Target, 8-oxo-dGTP diphosphatase from Bacteriovorax sp. Seq25_V: MASLIDYAQQTGQLFKKCVEKHMRKFISFAMPIRTSREGITFYFQERKEAGALDGKLEFPGGKIEINESPVEACIREFEEEVGPRIAEPRFLQFSIDQFDYEDRQVQLYSFYLEVTDEDQFTDSLISKFIPFEMMKNEVIKLNLLDANFSIVMKFLEFKKSNIIGA

Starting binder, a 76-residue minibinder: NIDDEALRIFQKMEKLAKKIEKVFEKIEKILKKIEKSDDEKDIEEFKKLLKELKELLEKFIELLKEYEKIEEKANQ

Predicted starting complex, target first:
């Protein structure tokens, strides 16, 4: 009897660990931006913590919950982290990307949001203007995590092509 | 599309995994009751929980097979 109880507990814990290790994480995040002919302004959050990641720039976002779509998670996480509940049509899906981070796979749903002068939430964010000219050098200076660097570069190329090619 | 279908399958799998975890917790609790007393009612509850666990695991395996099909299509 005692061995059956231990076996059941150990089997349940093993199942939980196996699921957590081998299933992908699904993440939504939003890039608040302002577009100009010369480049893109990105609005970041800054970590305000003591530690190795203090001052790192990141976009609002988080895990997609069990009963959420990617855009619903984006709306919820933005409201929780930035403040306002932004209407769904303002979030435009940019890209779906997969990254291997250490021992897990992450699938990222990136959205962007063109901000306006009416959007007061930008007062609480860190703005960084990235010109299309020399944009790789400027993005490197931001010291973003690899996934965010990759997505930001891809987004800048996308916007550059649409603005300049028009 | 394939990326949205993968998310839906994984969300179903995660929901099912949480149910499976709760069944494991219930099995632990009922085994502790049986250890203290050999009540036939508790033994029947344990058997019901094992049947539920089997059914949930079978559903989880079917979802995993469905996911593997999506991965195979993506690699073609």
């Amino acid at each position: 009897m005692a061995s059956l109880i231990d076996y059941a507990q150990q089997t349940g814990q093993l199942f939980k660990k196996c699921v957590e290790k081998h299933m992908r994480k699904f993440i939504s995040f939003a890039m608040p931006i302002r577009t100009s002919r010369e480049g893109i302004t990105f609005y970041f959050q800054e970590r305000k913590e003591a530690g190795a990641l203090d001052g790192k720039l990141e976009f609002p976002g988080g895990k997609i919950e069990i009963n959420e779509s990617p855009v619903e998670a984006c709306i919820r996480e933005f409201e929780e982290e930035v403040g306002p509940r932004i209407a769904e049509p303002r979030f435009l899906q940019f890209s779906i990307d997969q990254f291997d981070y250490e021992d897990r796979q992450v699938q990222l749903y990136s959205f962007y949001l063109e901000v306006t002068d009416e959007d007061q939430f930008t007062d609480s964010l860190i703005s960084k203007f990235i010109p299309f000219e020399m944009m790789k050098n400027e993005v490197i200076k931001l010291n973003l995590l690899d996934a965010n660097f990759s997505i930001v570069m891809k987004f800048l190329e996308f916007k550059k092509s649409n603005i300049i090619g028009a | 599309n394939i990326d949205d279908e993968a998310l839906r399958i994984f969300q179903k799998m995660e929901k099912l995994a949480k149910k499976i975890e709760k069944v494991f917790e219930k099995i632990e609790k009922i085994l502790k009751k049986i250890e203290k007393s050999d009540d036939e009612k508790d033994i029947e509850e344990f058997k019901k929980l094992l049947k539920e666990l089997k059914e949930l695991l079978e559903k989880f395996i079917e979802l995993l097979k469905e996911y593997e099909k999506i991965e195979e299509k993506a690699n073609q």

The binder's first helix lies along the target's N-terminal helix, from Met1 to Val19, and continues past target Met23 and Phe26 to the loop around Ile66. Its second helix meets target Phe15, Val19 and Arg24. All structures and binding effects described here come from computation rather than experiment. Each round mutates the incumbent, the best design so far.

## Round 1: position 10

Phe10→Gln replaces a ring in the first helix that rests on target Met23 and Phe26. Predicted binding rises, and the variant becomes the incumbent.

Gln10 keeps both contacts and also reaches target Arg24, hydrogen-bonding to its backbone. Elsewhere, binder Lys15 gains a hydrogen bond to target Asn67. Glutamine probably suits this spot because it can both pack and satisfy an exposed backbone group.

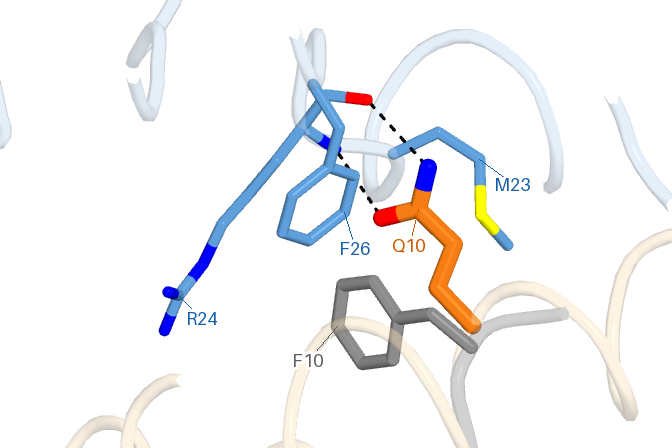
Phe10→Gln beside target Met23, Arg24 and Phe26, with the old side chain gray, the new one orange and target residues blue. Dashes in these pictures mark polar contacts in a single prediction; the text follows the consensus of the predictions, so the two can differ.

## Round 2: position 21

Glu21→Tyr alters a first-helix residue that only grazes target Phe15 and Lys16. Grafting it onto the incumbent improves the modelled grip, and it is kept.

Tyr21 packs against both residues. A broad ring likely covers the target's phenyl group and lysine stem better than a carboxylate can.

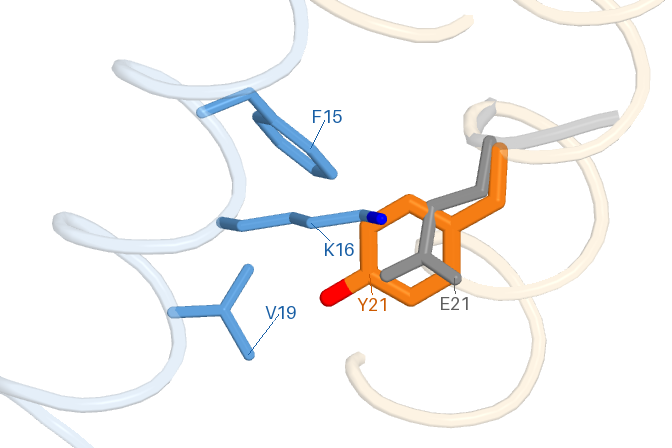
Glu21→Tyr with target Phe15, Lys16 and Val19.

## Round 3: positions 28 and 29

In Glu28→Ile + Lys29→Glu, the original glutamate lies against target Gln9, while the lysine has no lasting contact. The binder is expected to bind more tightly, so both mutations go forward.

Ile28 touches target Ala8 as well as Gln9, and Glu29 stays clear. Added nonpolar packing is a plausible cause, although the two mutations are not separated.

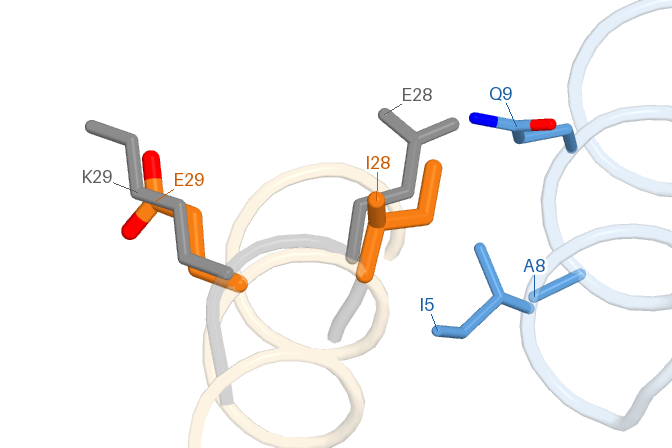
Glu28→Ile + Lys29→Glu near target Ile5, Ala8 and Gln9.

## Round 4: position 64

Leu64→Phe enlarges a second-helix residue that leans on target His22. Computed binding holds steady, and the incumbent stands.

Phe64 meets the same histidine, while binder Ala17 and Phe24 lose contact with target Phe15. The extra bulk finds no new partner.

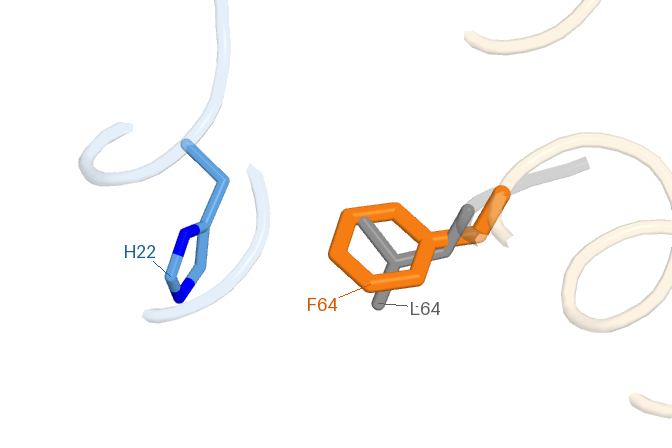
Leu64→Phe against target His22.

## Round 5: positions 4, 6, 14 and 31

Asp4→Arg + Ala6→Arg + Glu14→Ser + Leu31→Ile spans the first helix. Asp4 and Ala6 only brush the target, Glu14 lies on target Met23 and Ile66, and Leu31 covers target Leu4 and Ile5. The set sharply loosens the predicted grip and is discarded.

The binder cannot be placed reliably, so its new contacts are unknown. Arginine near target Arg24 might be repelled, and serine might give up packing, but no single mutation can be blamed.

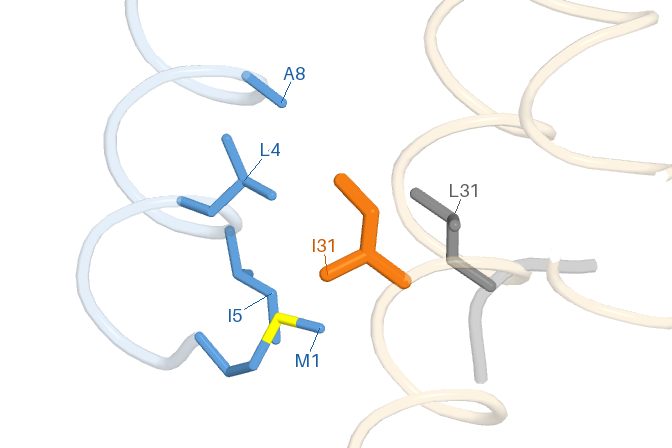
Leu31→Ile with target Met1, Leu4, Ile5 and Ala8.

## Round 6: positions 14, 15, 71 and 75

Next comes Glu14→Asp + Lys15→Phe + Glu71→Met + Asn75→Ile. Besides Glu14's contacts with target Met23 and Ile66, Lys15 engages target Ile66 and Asn67. In the second helix, Glu71 skims target Arg24 and Gln105, and Asn75 is free. This variant is expected to bind far less tightly and is dropped.

The shorter Asp14 loses target Met23, and Phe15 of the binder scarcely reaches target Ile66 and cannot offer lysine's hydrogen bond. Met71 settles on target Arg24, while Ile75 remains free. The losses at 14 and 15 may matter most, though neither is isolated.

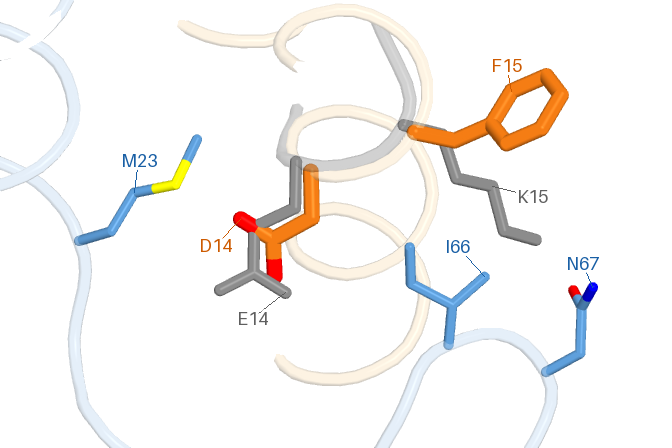
Glu14→Asp + Lys15→Phe near target Met23, Ile66 and Asn67.

## Round 7: positions 6, 11, 60 and 67

Ala6→Glu + Gln11→Arg + Phe60→Val + Tyr67→Leu involves both helices. Ala6 is peripheral, Gln11 hydrogen-bonds to the backbone of target Glu65 and Glu68, Phe60 covers target Phe15 and Val19, and Tyr67 bonds to the backbone of target Arg24. Predicted binding drops steeply, leaving the incumbent in place.

No dependable bound arrangement emerges. Valine is much smaller than phenylalanine and leucine lacks tyrosine's hydroxyl, so several supports may fail together.

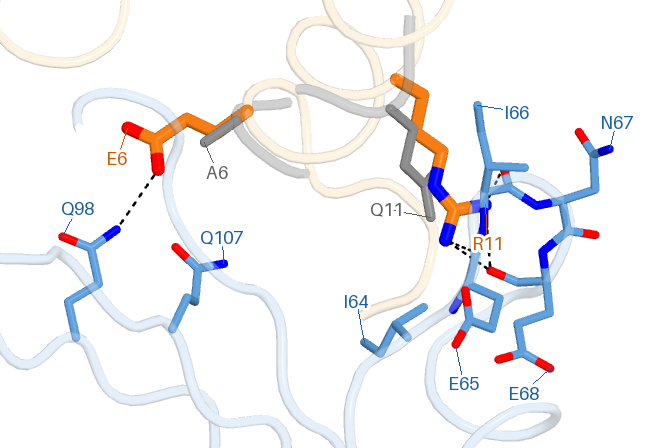
Gln11→Arg + Ala6→Glu with the target's Ile64 to Glu68 stretch, Gln98 and Gln107.

## Round 8: positions 4 and 38

Asp4→Asn + Asp38→Pro changes a residue at the fringe of target Ile96 and Tyr109, and a loop residue away from the interface. The modelled grip is essentially unchanged, and neither is adopted.

Asn4 stays marginal and Pro38 finds no partner, suggesting that neither acid contributes much.

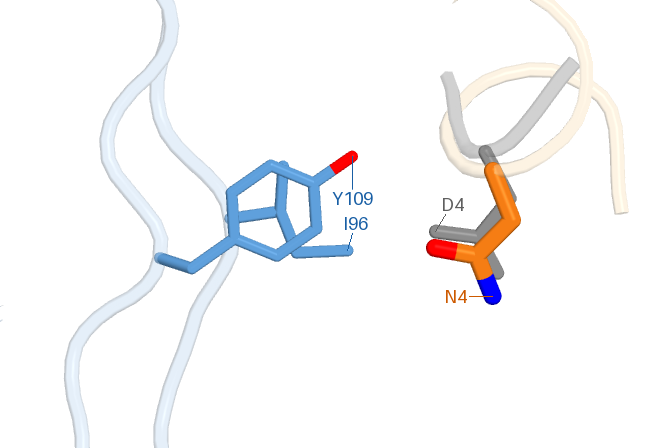
Asp4→Asn near target Ile96 and Tyr109.

## Round 9: position 75

Asn75→Asp puts a charge near the binder's C-terminus, where asparagine has no stable contact. The variant is expected to bind about as tightly, so the incumbent remains.

Asp75 is equally detached, which probably explains the indifference.

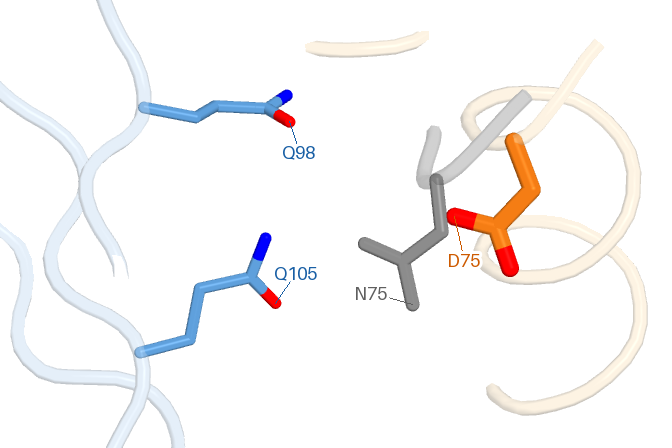
Asn75→Asp with target Gln98 and Gln105.

## Round 10: positions 17, 24, 67 and 74

This round tests Ala17→Phe + Phe24→Tyr + Tyr67→Ile + Ala74→Ile. Ala17 sits on target Phe15 and Val19, and Phe24 on target Thr11, Gly12 and Phe15. Tyr67 holds target Arg24, and Ala74 just reaches target Gln98. Computed binding falls greatly, and the set is rejected.

Phe17 adds target Lys16 and Ile74 packs against target Gln98, but Ile67 leaves the interface. Tyr24 trades target Thr11 and Phe15 for backbone hydrogen bonds to Ala8 and Gln9. The lost aromatic contacts could outweigh these additions.

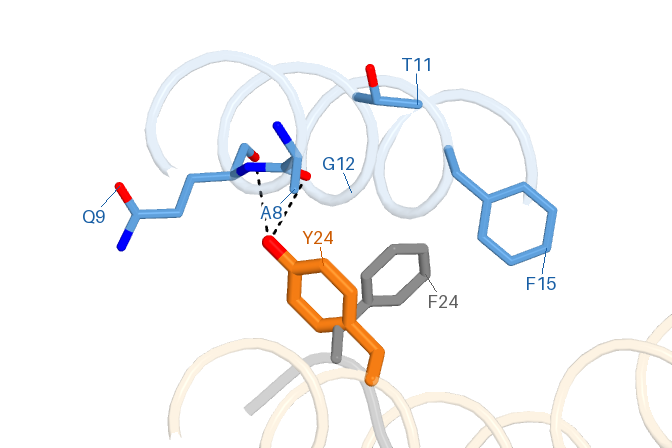
Phe24→Tyr among target Ala8, Gln9, Thr11, Gly12 and Phe15.

## Round 11: position 24

Phe24→His changes only the ring lying over target Thr11, Gly12 and Phe15. It greatly weakens the predicted grip and is not retained.

His24 keeps target Gly12 and bonds to the backbone of Ala8 but, like tyrosine, abandons Thr11 and Phe15. Binder Ala17 also loses its packing. Glycine leaves a flat patch on the target helix, which apparently favors a nonpolar ring over one that must satisfy polar atoms.

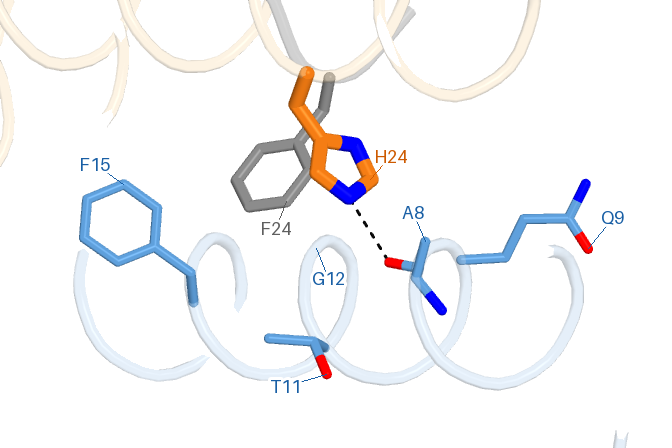
Phe24→His among target Ala8, Gln9, Thr11, Gly12 and Phe15.

## Round 12: positions 4 and 71

Asp4→Asn + Glu71→Ile removes two acids that lightly touch the target, at Ile96 and Tyr109 and at Arg24 and Gln105 respectively. Expected binding is about the same, and the incumbent is kept.

This time Asn4 hydrogen-bonds to target Tyr109, and Ile71 rests on target Arg24. Binder Asp3 and Ile28 give up some packing, perhaps cancelling any gain.

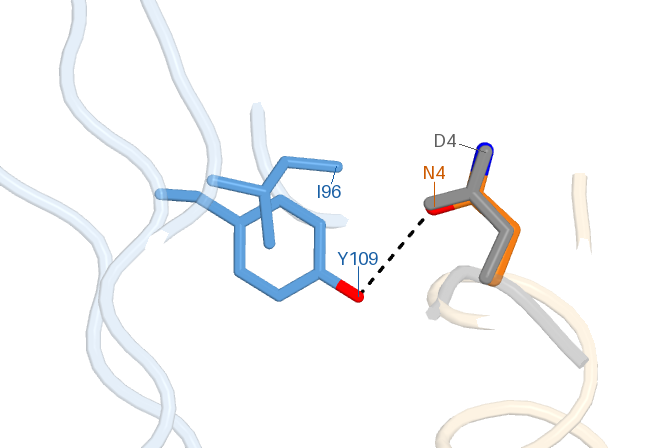
Asp4→Asn beside target Ile96 and Tyr109.

## Round 13: position 7

Leu7→Ile reshapes a first-helix side chain nestled among target Phe26, Ile64 and Pro70. Predicted binding drops, so leucine stays.

Ile7 exchanges target Ile64 for Tyr109, and binder Asp3 loses its hydrogen bonds to target Gln98 and Gln107. Branching closer to the backbone probably fits this pocket less well and shifts the end of the helix.

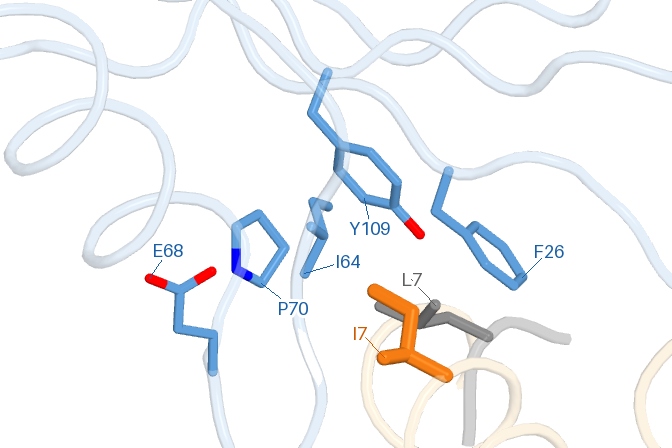
Leu7→Ile with target Phe26, Ile64, Glu68, Pro70 and Tyr109.

## Round 14: positions 15, 71, 74 and 75

In Lys15→Arg + Glu71→Ala + Ala74→Ile + Asn75→His, the lysine engages target Ile66 and Asn67, while the other three have little or no contact. The combination improves the modelled grip and becomes the incumbent.

Arg15 preserves lysine's contacts and adds a hydrogen bond to the backbone of target Ile66. Ile74 packs against target Gln98, His75 bonds to target Asp100 and Gln105, and Ala71 remains marginal. Firmer contact with the loop and a foothold on the strands may both help, but the credit cannot be divided.

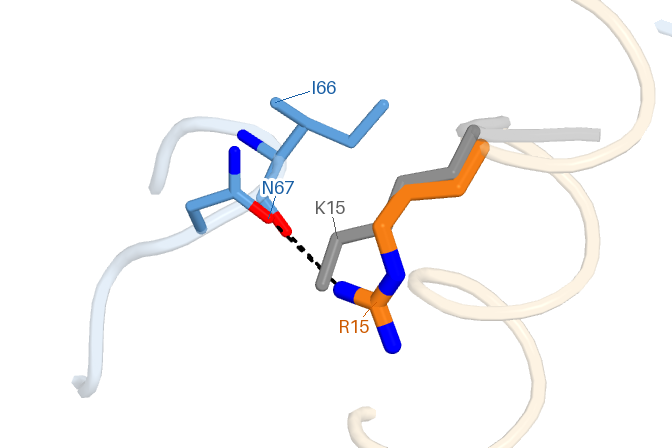
Lys15→Arg beside target Ile66 and Asn67.

## Round 15: position 75

His75→Asp replaces the side chain bridging target Asp100 and Gln105. The binder is expected to bind about as tightly, and histidine is retained.

Asp75 keeps target Gln105 and swaps Asp100 for a salt bridge with Arg24. One polar partner seems to substitute for another, so histidine itself appears dispensable.

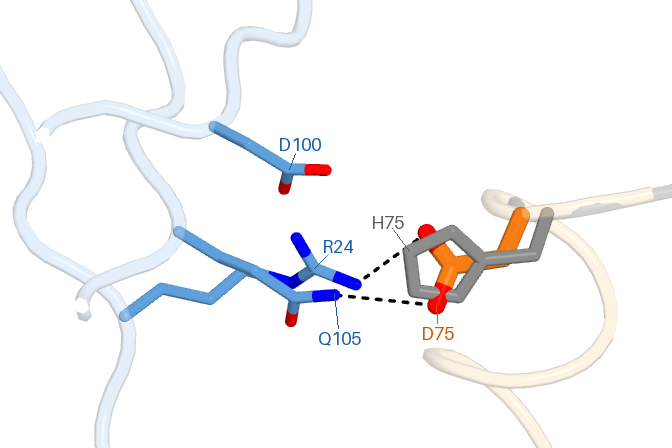
His75→Asp among target Arg24, Asp100 and Gln105.

## The resulting design

The best design overall comes from round 14 and carries Phe10→Gln + Lys15→Arg + Glu21→Tyr + Glu28→Ile + Lys29→Glu + Glu71→Ala + Ala74→Ile + Asn75→His. It is predicted to bind far better than the starting binder, with a confidently modelled interface.

Final binder: NIDDEALRIQQKMERLAKKIYKVFEKIIEILKKIEKSDDEKDIEEFKKLLKELKELLEKFIELLKEYEKIAEKIHQ

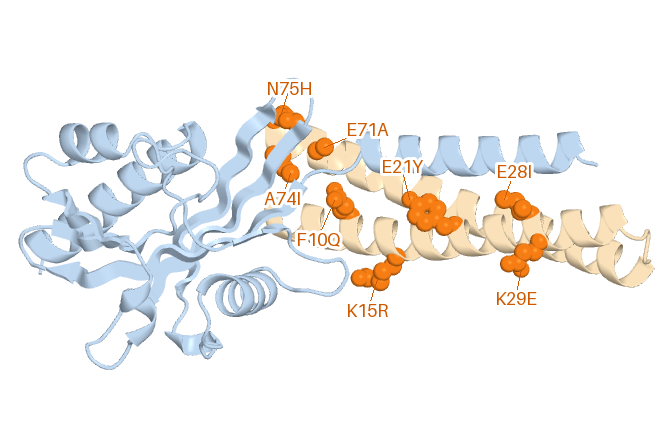
The final complex, with the target pale blue, the binder pale orange and side chains that differ from the start as orange spheres.

## What the target wants

Along the target's N-terminal helix, the predictions favor aromatic and nonpolar cover. Single mutations support phenylalanine at binder position 24, over target Gly12, and tyrosine at 21, against target Phe15 and Lys16. Binder Ile28, Leu31 and Phe60 extend this surface, though their individual worth is untested. The pocket at target Phe26, Ile64 and Pro70 prefers leucine to isoleucine at binder position 7.

At the target's loops, the predictions favor long polar side chains that reach the backbone. The clearest case is binder Gln10 at target Arg24, with Gln11, Arg15 and Tyr67 playing similar parts in the model. Binder positions 4, 38, 64, 71 and 75 tolerate some substitution. The changes to avoid are a polar ring at 24, isoleucine at 7, and combinations that shorten or strip several established contact residues at once.